Target, a cold shock protein from Acholeplasmataceae: MQDKKEQGTCRWFSKDKGYGFIISADGKDIFVHYSSIQTEVFGRKTLNENDKVEFTVKEGDRGAQAVDVVVVNE

Starting design, an 80-residue minibinder: MSEEEREERELKRLLLILMRRMVRANRNQIEIIFRGHTYSVFVFESGEWWTIAAIRRGGGDKPVEVDMSKEEMEALLAAQ

Here is the predicted structure of the unmutated complex.
């Protein structure tokens, strides 16, 4: 169970800067960088506010962030 | 100037101090308490800029951000 998928919602995402925050089902804000988003919109890895997402939390020496982020609307 | 604007300016000054410390410690995420609220603070490269961003836990608003060019970051890290 090392890479548990979590569900959350994109709280905010800056398309200009390529980062944002996902609020997890547990109510935590989790950082996401665009390079960790698998979903593409018009060829760009991005999120829209209120997108429902699935992701994995990667714990690293520098901190935690969302990886393998996929939009799951519909 | 409103109290909210003053608080934001004070937070941005704190974020600049934290940015240097976080980069030197090789950390890209911490939690802080500022004026009674918990913030998650992140440091990262964003294109040609370094950015530090603080988002209030439970708040729901945009993060408070401070951007720094690569040149400014190098100078900041070189300062003692």
């Amino acid at each position: 169970m090392q890479d548990k998928k979590e569900q959350g919602t994109c709280r905010w995402f800056s398309k200009d800067k390529g980062y944002g925050f996902i609020i997890s089902a547990d109510g935590k804000d989790i950082f996401v960088h665009y390079s960790s988003i698998q979903t593409e919109v018009f060829g760009r890895k991005t999120l829209n506010e209120n997108d429902k997402v699935e992701f994995t939390v990667k714990e690293g020496d520098r901190g935690a962030q969302a990886v393998d982020v996929v939009v799951v609307n519909e | 100037m409103s109290e909210e604007e003053r608080e934001e300016r004070e937070l941005k000054r704190l974020l600049l101090i934290l940015m240097r410390r976080m980069v030197r410690a090789n950390r890209n995420q911490i939690e802080i308490i500022f004026r009674g609220h918990t913030y998650s603070v992140f440091v990262f490269e964003s294109g040609e800029w370094w950015t530090i961003a603080a988002i209030r836990r439970g708040g729901g608003d945009k993060p408070v951000e401070v951007d720094m060019s690569k040149e400014e970051m190098e100078a900041l890290l070189a300062a003692q």

The site is a face of the target's sheet that displays the aromatic side chains Trp12, Tyr19, Phe21 and Phe31, along with charged Arg11 and Asp29 and loops carrying Lys17 and Arg62. The binder meets it with its own strands and loops. Every statement about binding here comes from a prediction, and the structures too are computed rather than measured.

The first candidate, phenylalanine 44 to tryptophan, is predicted to bind the target much as the starting design does. On the binder's second strand, either ring rests against target Tyr19 and Phe31. The larger one finds no new partner, and binder Ala53 loses touch with target Tyr19. The starting design remains the parent, the best design so far.

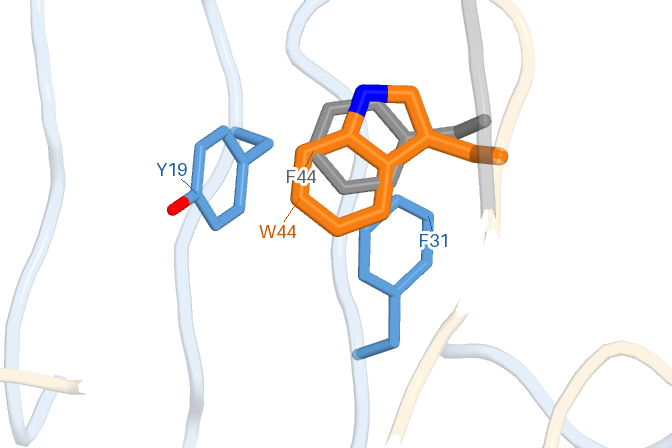
Phenylalanine 44 to tryptophan beside target Tyr19 and Phe31, with the old side chain gray, the new one orange and target residues blue. In every panel, a dashed line is a polar contact in that particular model; the text goes by what most predictions agree on, which may be fewer bonds.

The isoleucine 55 to glutamine variant is expected to leave the binder about as able to bind. On the third strand, isoleucine touches target Arg11, Phe21 and Asp29, whereas polar glutamine keeps only Phe21. The contacts do not explain why this costs so little. The parent stays.

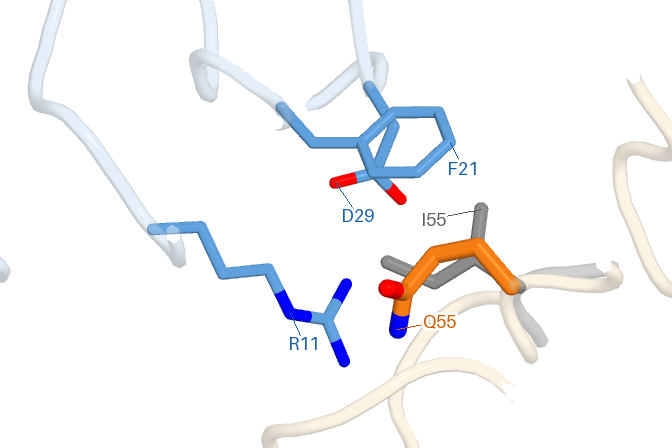
Isoleucine 55 to glutamine, with target Arg11, Phe21 and Asp29.

Incorporating arginine 27 to methionine and alanine 53 to leucine reduces predicted affinity. In the parent, loop residue Arg27 only grazes target Arg62, and Ala53 on the third strand sits against target Tyr19. The candidate cannot be placed reliably on the target, so there are no new contacts to interpret. Both edits are dropped.

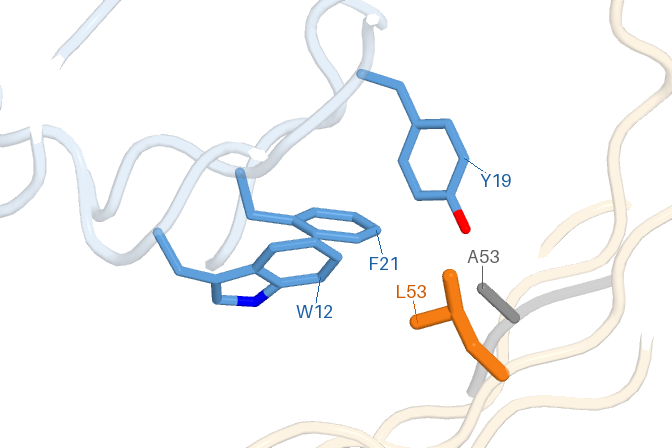
Alanine 53 to leucine, with target Trp12, Tyr19 and Phe21.

With isoleucine 55 to leucine and aspartate 61 to lysine, the modelled association seems to improve. Leucine keeps isoleucine's partners. Binder loop residue 61, previously without a steady contact, now lies along target Arg11 and Glu49, making a backbone hydrogen bond to Arg11, a salt bridge with Glu49 and a hydrogen bond to target Asn50. Binder Ala53 and Pro63 lose target Tyr19 and Phe21, respectively. A positive charge plausibly suits the acidic Glu49, though the two edits are not tested apart. This candidate becomes the parent.

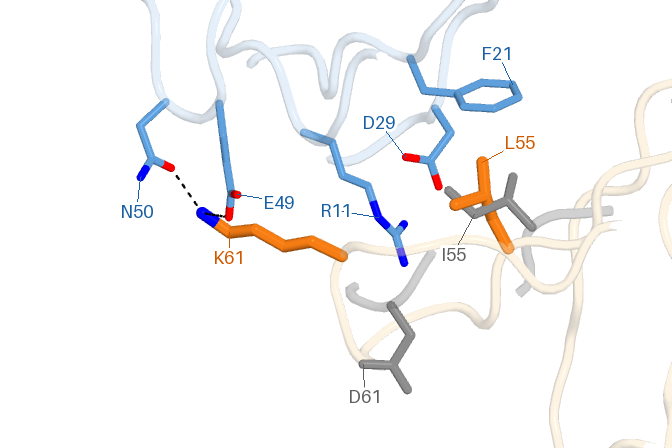
Aspartate 61 to lysine and isoleucine 55 to leucine, with target Arg11, Phe21, Asp29, Glu49 and Asn50.

Changing asparagine 28 to isoleucine and aspartate 67 to glutamine weakens computed binding. Binder loop residue 28 keeps its backbone hydrogen bond and packing with target Arg62 and adds target Gly63. On the fourth strand, neutral Gln67 gives up the salt bridge to target Lys17, a possible source of the loss. Neither edit is kept.

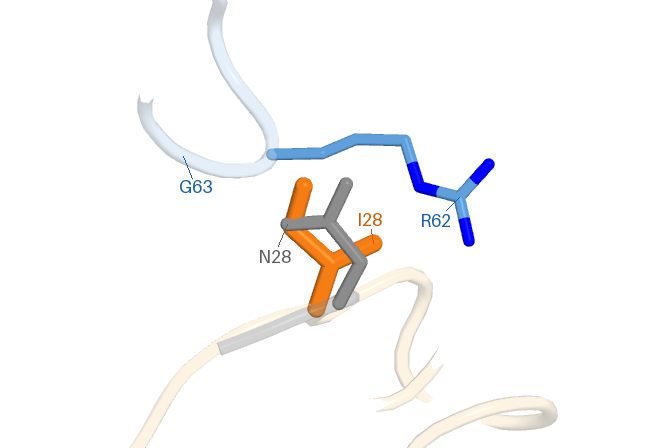
Asparagine 28 to isoleucine, with target Arg62 and Gly63.

The candidate with asparagine 28 to tyrosine is predicted to bind more tightly. Tyrosine lies against target Arg62 without asparagine's backbone hydrogen bond. Binder Asn26 stops packing there, but binder Glu45 gains a salt bridge to that arginine, and binder Gln29 touches target Gly63 and hydrogen-bonds to the backbone of target Ala64. Aromatic rings pair well with arginine's flat, charged end, which may help organize these neighbors. Tyr28 is carried forward.

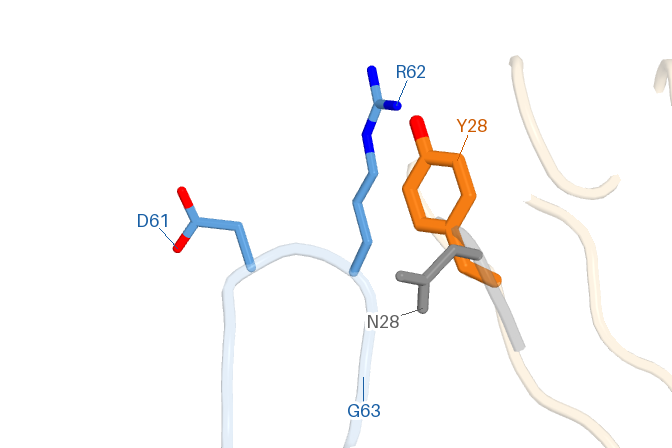
Asparagine 28 to tyrosine, with target Asp61, Arg62 and Gly63.

The variant combining threonine 51 to arginine and proline 63 to valine is expected to be far less able to bind. On the third strand, threonine only brushes target Tyr19; arginine presses against it and target Lys17, bringing two positive charges together. Valine keeps proline's contact with target Trp12 but not Phe21, while binder Lys61 and Lys62 lose their hold on target Arg11 and Trp12. Repulsion and a disturbed loop may both contribute. The parent stays.

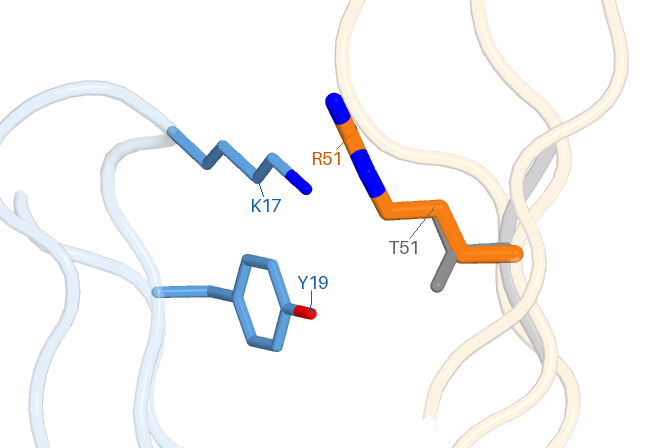
Threonine 51 to arginine, with target Lys17 and Tyr19.

Incorporating tyrosine 28 to threonine and leucine 55 to alanine sharply reduces predicted affinity. Threonine hydrogen-bonds to the backbone of target Arg62, but binder Glu45 loses its salt bridge. Alanine loses target Phe21 and scarcely reaches target Arg11 and Asp29, and binder Lys61 no longer rests on that Arg11. Either shortened side chain could be responsible, and both are dropped.

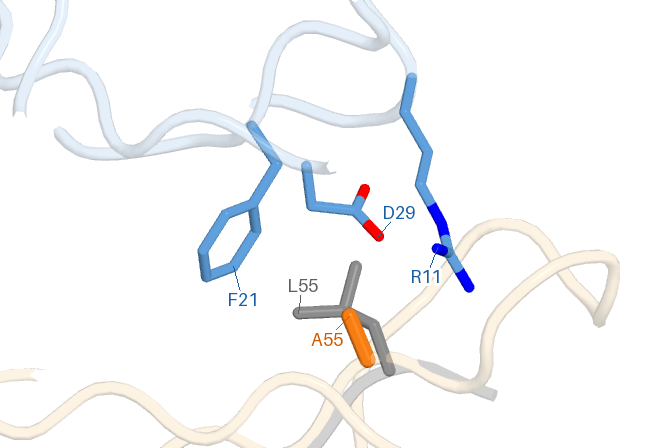
Leucine 55 to alanine, with target Arg11, Phe21 and Asp29.

With phenylalanine 44 to isoleucine, the modelled association seems to improve. Both side chains sit against target Tyr19 and Phe31, so the contacts alone do not explain the gain. A compact, branched hydrocarbon may fit these rings better than another ring does. Ile44 joins the parent.

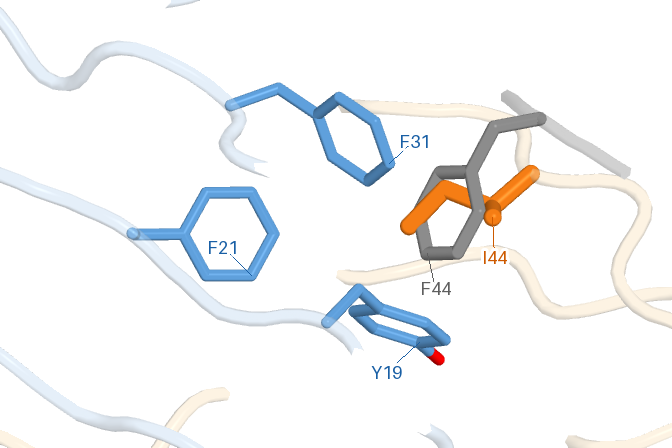
Phenylalanine 44 to isoleucine, with target Tyr19, Phe21 and Phe31.

Changing isoleucine 44 to tyrosine greatly weakens computed binding. Tyrosine retains target Tyr19 and Phe31 and even adds a hydrogen bond to target His33. Size alone is an unlikely cause, since tryptophan matches phenylalanine here; ring shape or the cost of partly burying a hydroxyl may matter. Ile44 stays.

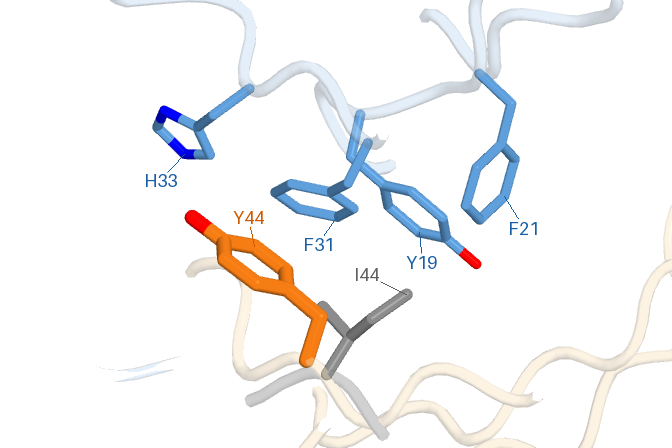
Isoleucine 44 to tyrosine, with target Tyr19, Phe21, Phe31 and His33.

The proline 63 to tyrosine candidate is predicted to bind much more loosely. Either residue touches target Trp12, but binder Lys61 loses its contacts with target Arg11 and Asn50. Gains elsewhere, including a salt bridge from that lysine to target Glu49, do not compensate. Proline's rigidity probably helps set the shape of this loop, and the parent keeps it.

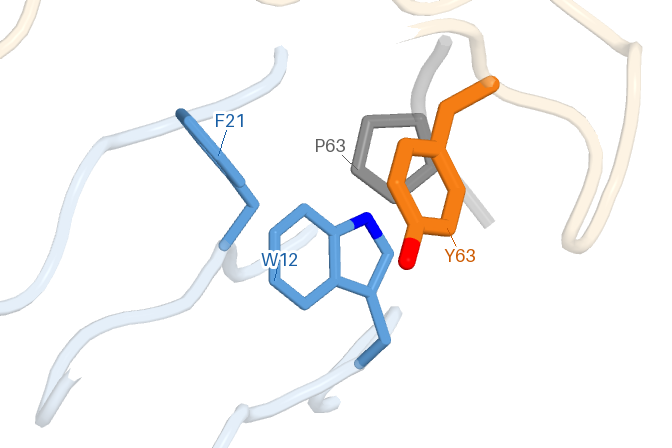
Proline 63 to tyrosine, with target Trp12 and Phe21.

The threonine 51 to tyrosine variant is expected to bind about as well as the parent. A hydrogen bond to target Tyr19 gives way to packing against target Lys17 and Tyr19, and binder Glu65 also settles against that lysine. The trade appears even, and the edit is not kept.

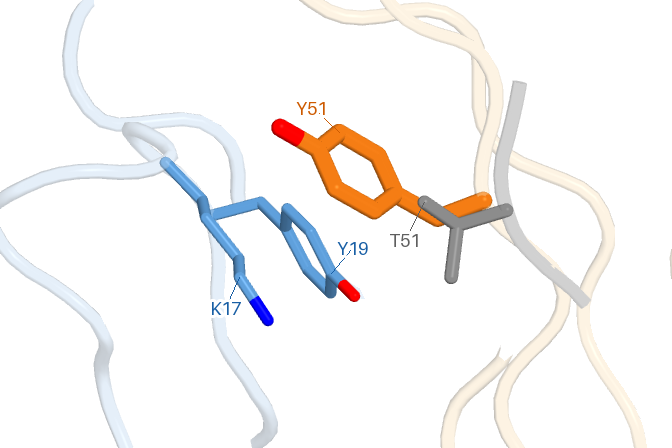
Threonine 51 to tyrosine, with target Lys17 and Tyr19.

Incorporating lysine 62 to glutamine leaves predicted affinity essentially unaltered. The binder's loop lysine lies against target Trp12, which glutamine only skims. This contact seems dispensable, perhaps because binder Pro63 and Glu65 also cover the ring. The parent is unchanged.

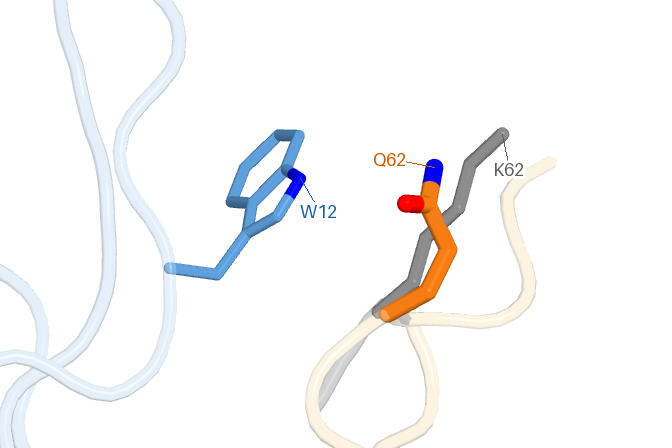
Lysine 62 to glutamine, with target Trp12.

With tyrosine 28 to tryptophan and glutamate 65 to aspartate, the modelled association seems to deteriorate. Tryptophan still meets target Arg62, but binder Gln29 loses its hydrogen bond to that residue's backbone. On the fourth strand, the shorter aspartate keeps the salt bridge with target Lys17 while losing contact with target Trp12 and the hydrogen bond to target Tyr19. The cost cannot be assigned to one edit, and neither is kept.

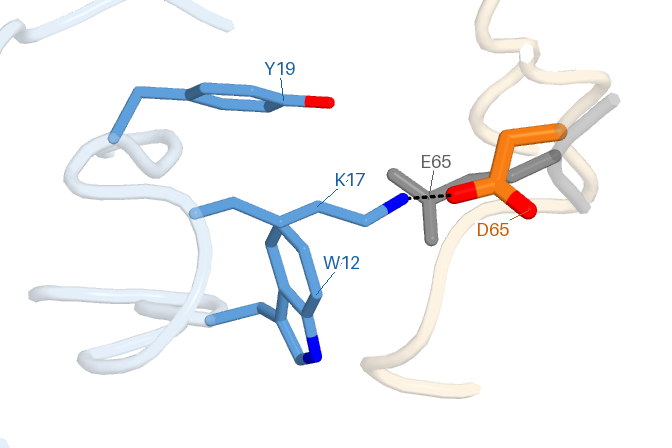
Glutamate 65 to aspartate, with target Trp12, Lys17 and Tyr19.

Changing phenylalanine 42 to lysine greatly weakens computed binding. From the second strand, the ring spans target Phe21, Asp29 and Phe31. Lysine keeps Phe21 and hydrogen-bonds to the Asp29 backbone but loses Phe31, and binder Gln29 lets go of target Arg62, Gly63 and Ala64. A flexible, charged chain is probably a poor cover for this aromatic patch. Phe42 stays.

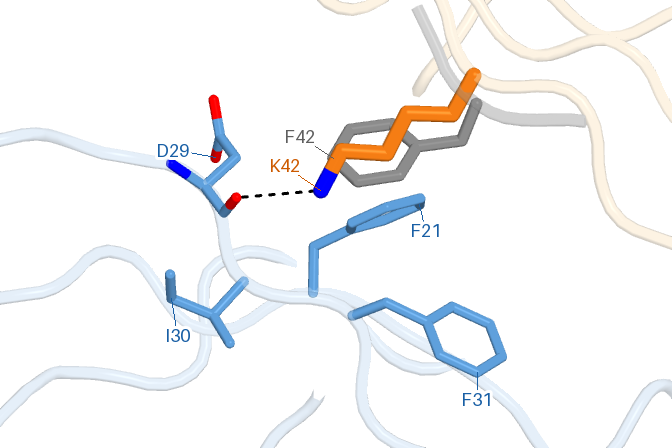
Phenylalanine 42 to lysine, with target Phe21, Asp29, Ile30 and Phe31.

The phenylalanine 42 to leucine candidate is predicted to bind far more loosely. Leucine reaches both target phenylalanines but not target Asp29. Binder Gln29 loses target Arg62 and Gly63, and binder Lys61 trades its backbone hydrogen bond to target Arg11 for a salt bridge with target Glu49. Hydrophobicity seems insufficient without the ring's breadth, so the parent stands.

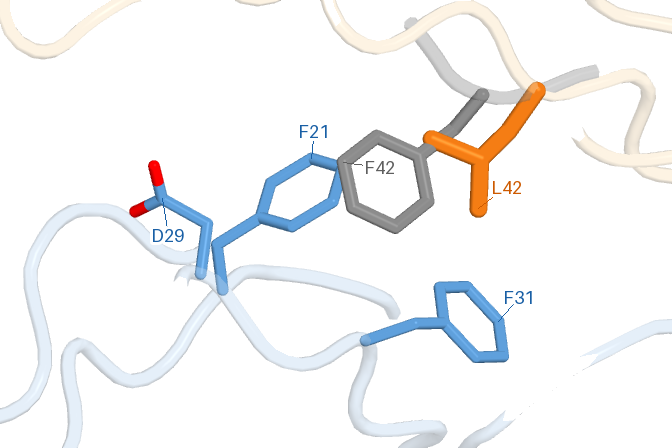
Phenylalanine 42 to leucine, with target Phe21, Asp29 and Phe31.

The leucine 55 to methionine variant is expected to be less able to bind. Both residues touch target Arg11, Phe21 and Asp29, so the contacts offer no explanation; a subtler difference in fit is possible. Leu55 is retained.

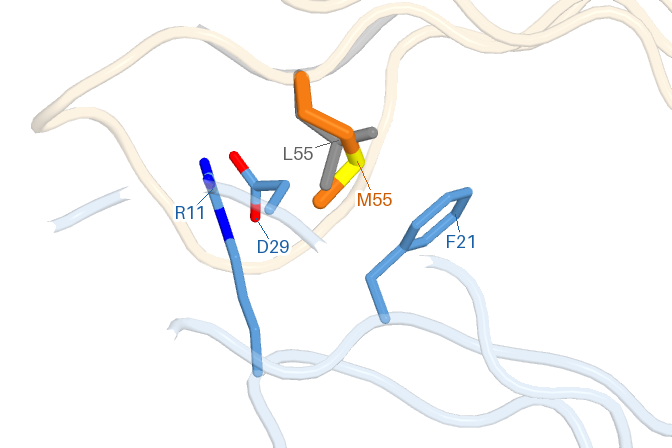
Leucine 55 to methionine, with target Arg11, Phe21 and Asp29.

Incorporating tyrosine 28 to glycine reduces predicted affinity. Glycine makes a backbone hydrogen bond with target Arg62 but has no side chain to lay against it, and binder Gln29 loses its own bond to that backbone. Lost packing and a looser loop are both plausible causes. The parent keeps Tyr28.

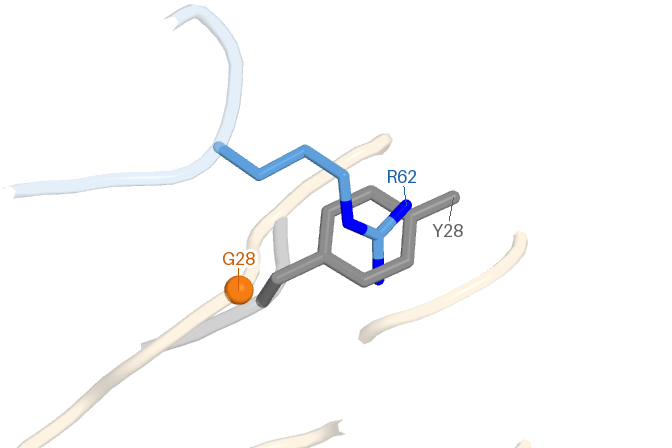
Tyrosine 28 to glycine, with target Arg62.

The best design overall carries asparagine 28 to tyrosine, phenylalanine 44 to isoleucine, isoleucine 55 to leucine and aspartate 61 to lysine. Its interface is modelled with confidence, and it is predicted to bind far better than the starting design.

Its sequence: MSEEEREERELKRLLLILMRRMVRANRYQIEIIFRGHTYSVFVIESGEWWTIAALRRGGGKKPVEVDMSKEEMEALLAAQ

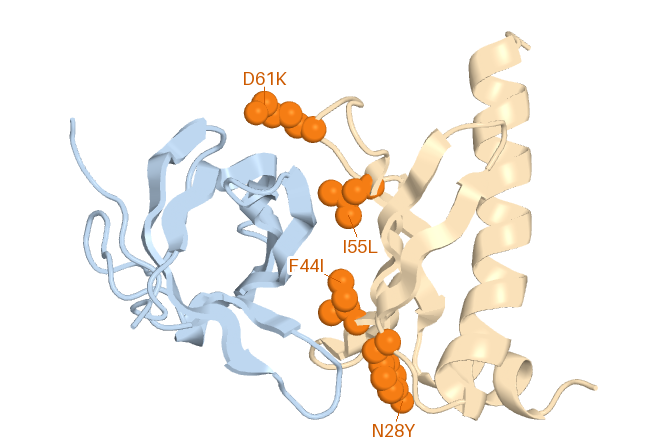
The whole final complex, with the target pale blue, the binder pale orange and side chains that differ from the start as orange spheres.

Against this target, the predictions favor a closely fitted hydrophobic cover for the aromatic face: a phenylalanine ring at binder position 42, a compact isoleucine at 44 and leucine at 55. Around it they favor binder Tyr28 against target Arg62, supported by binder Gln29 and Glu45, and a loop with proline at 63 against target Trp12. They also favor lysine at 61 near target Arg11 and Glu49, and binder Glu65 and Asp67 facing target Lys17, although that evidence comes from paired edits. Binder positions 51 and 62 tolerate tyrosine and glutamine, respectively.

The predictions disfavor lysine or leucine at 42, tyrosine at 44 or 63, methionine at 55, glycine at 28 and, less certainly, alanine at 55 or a positive charge beside target Lys17. An added hydrogen bond does not appear to make up for a poorer fit on the aromatic face.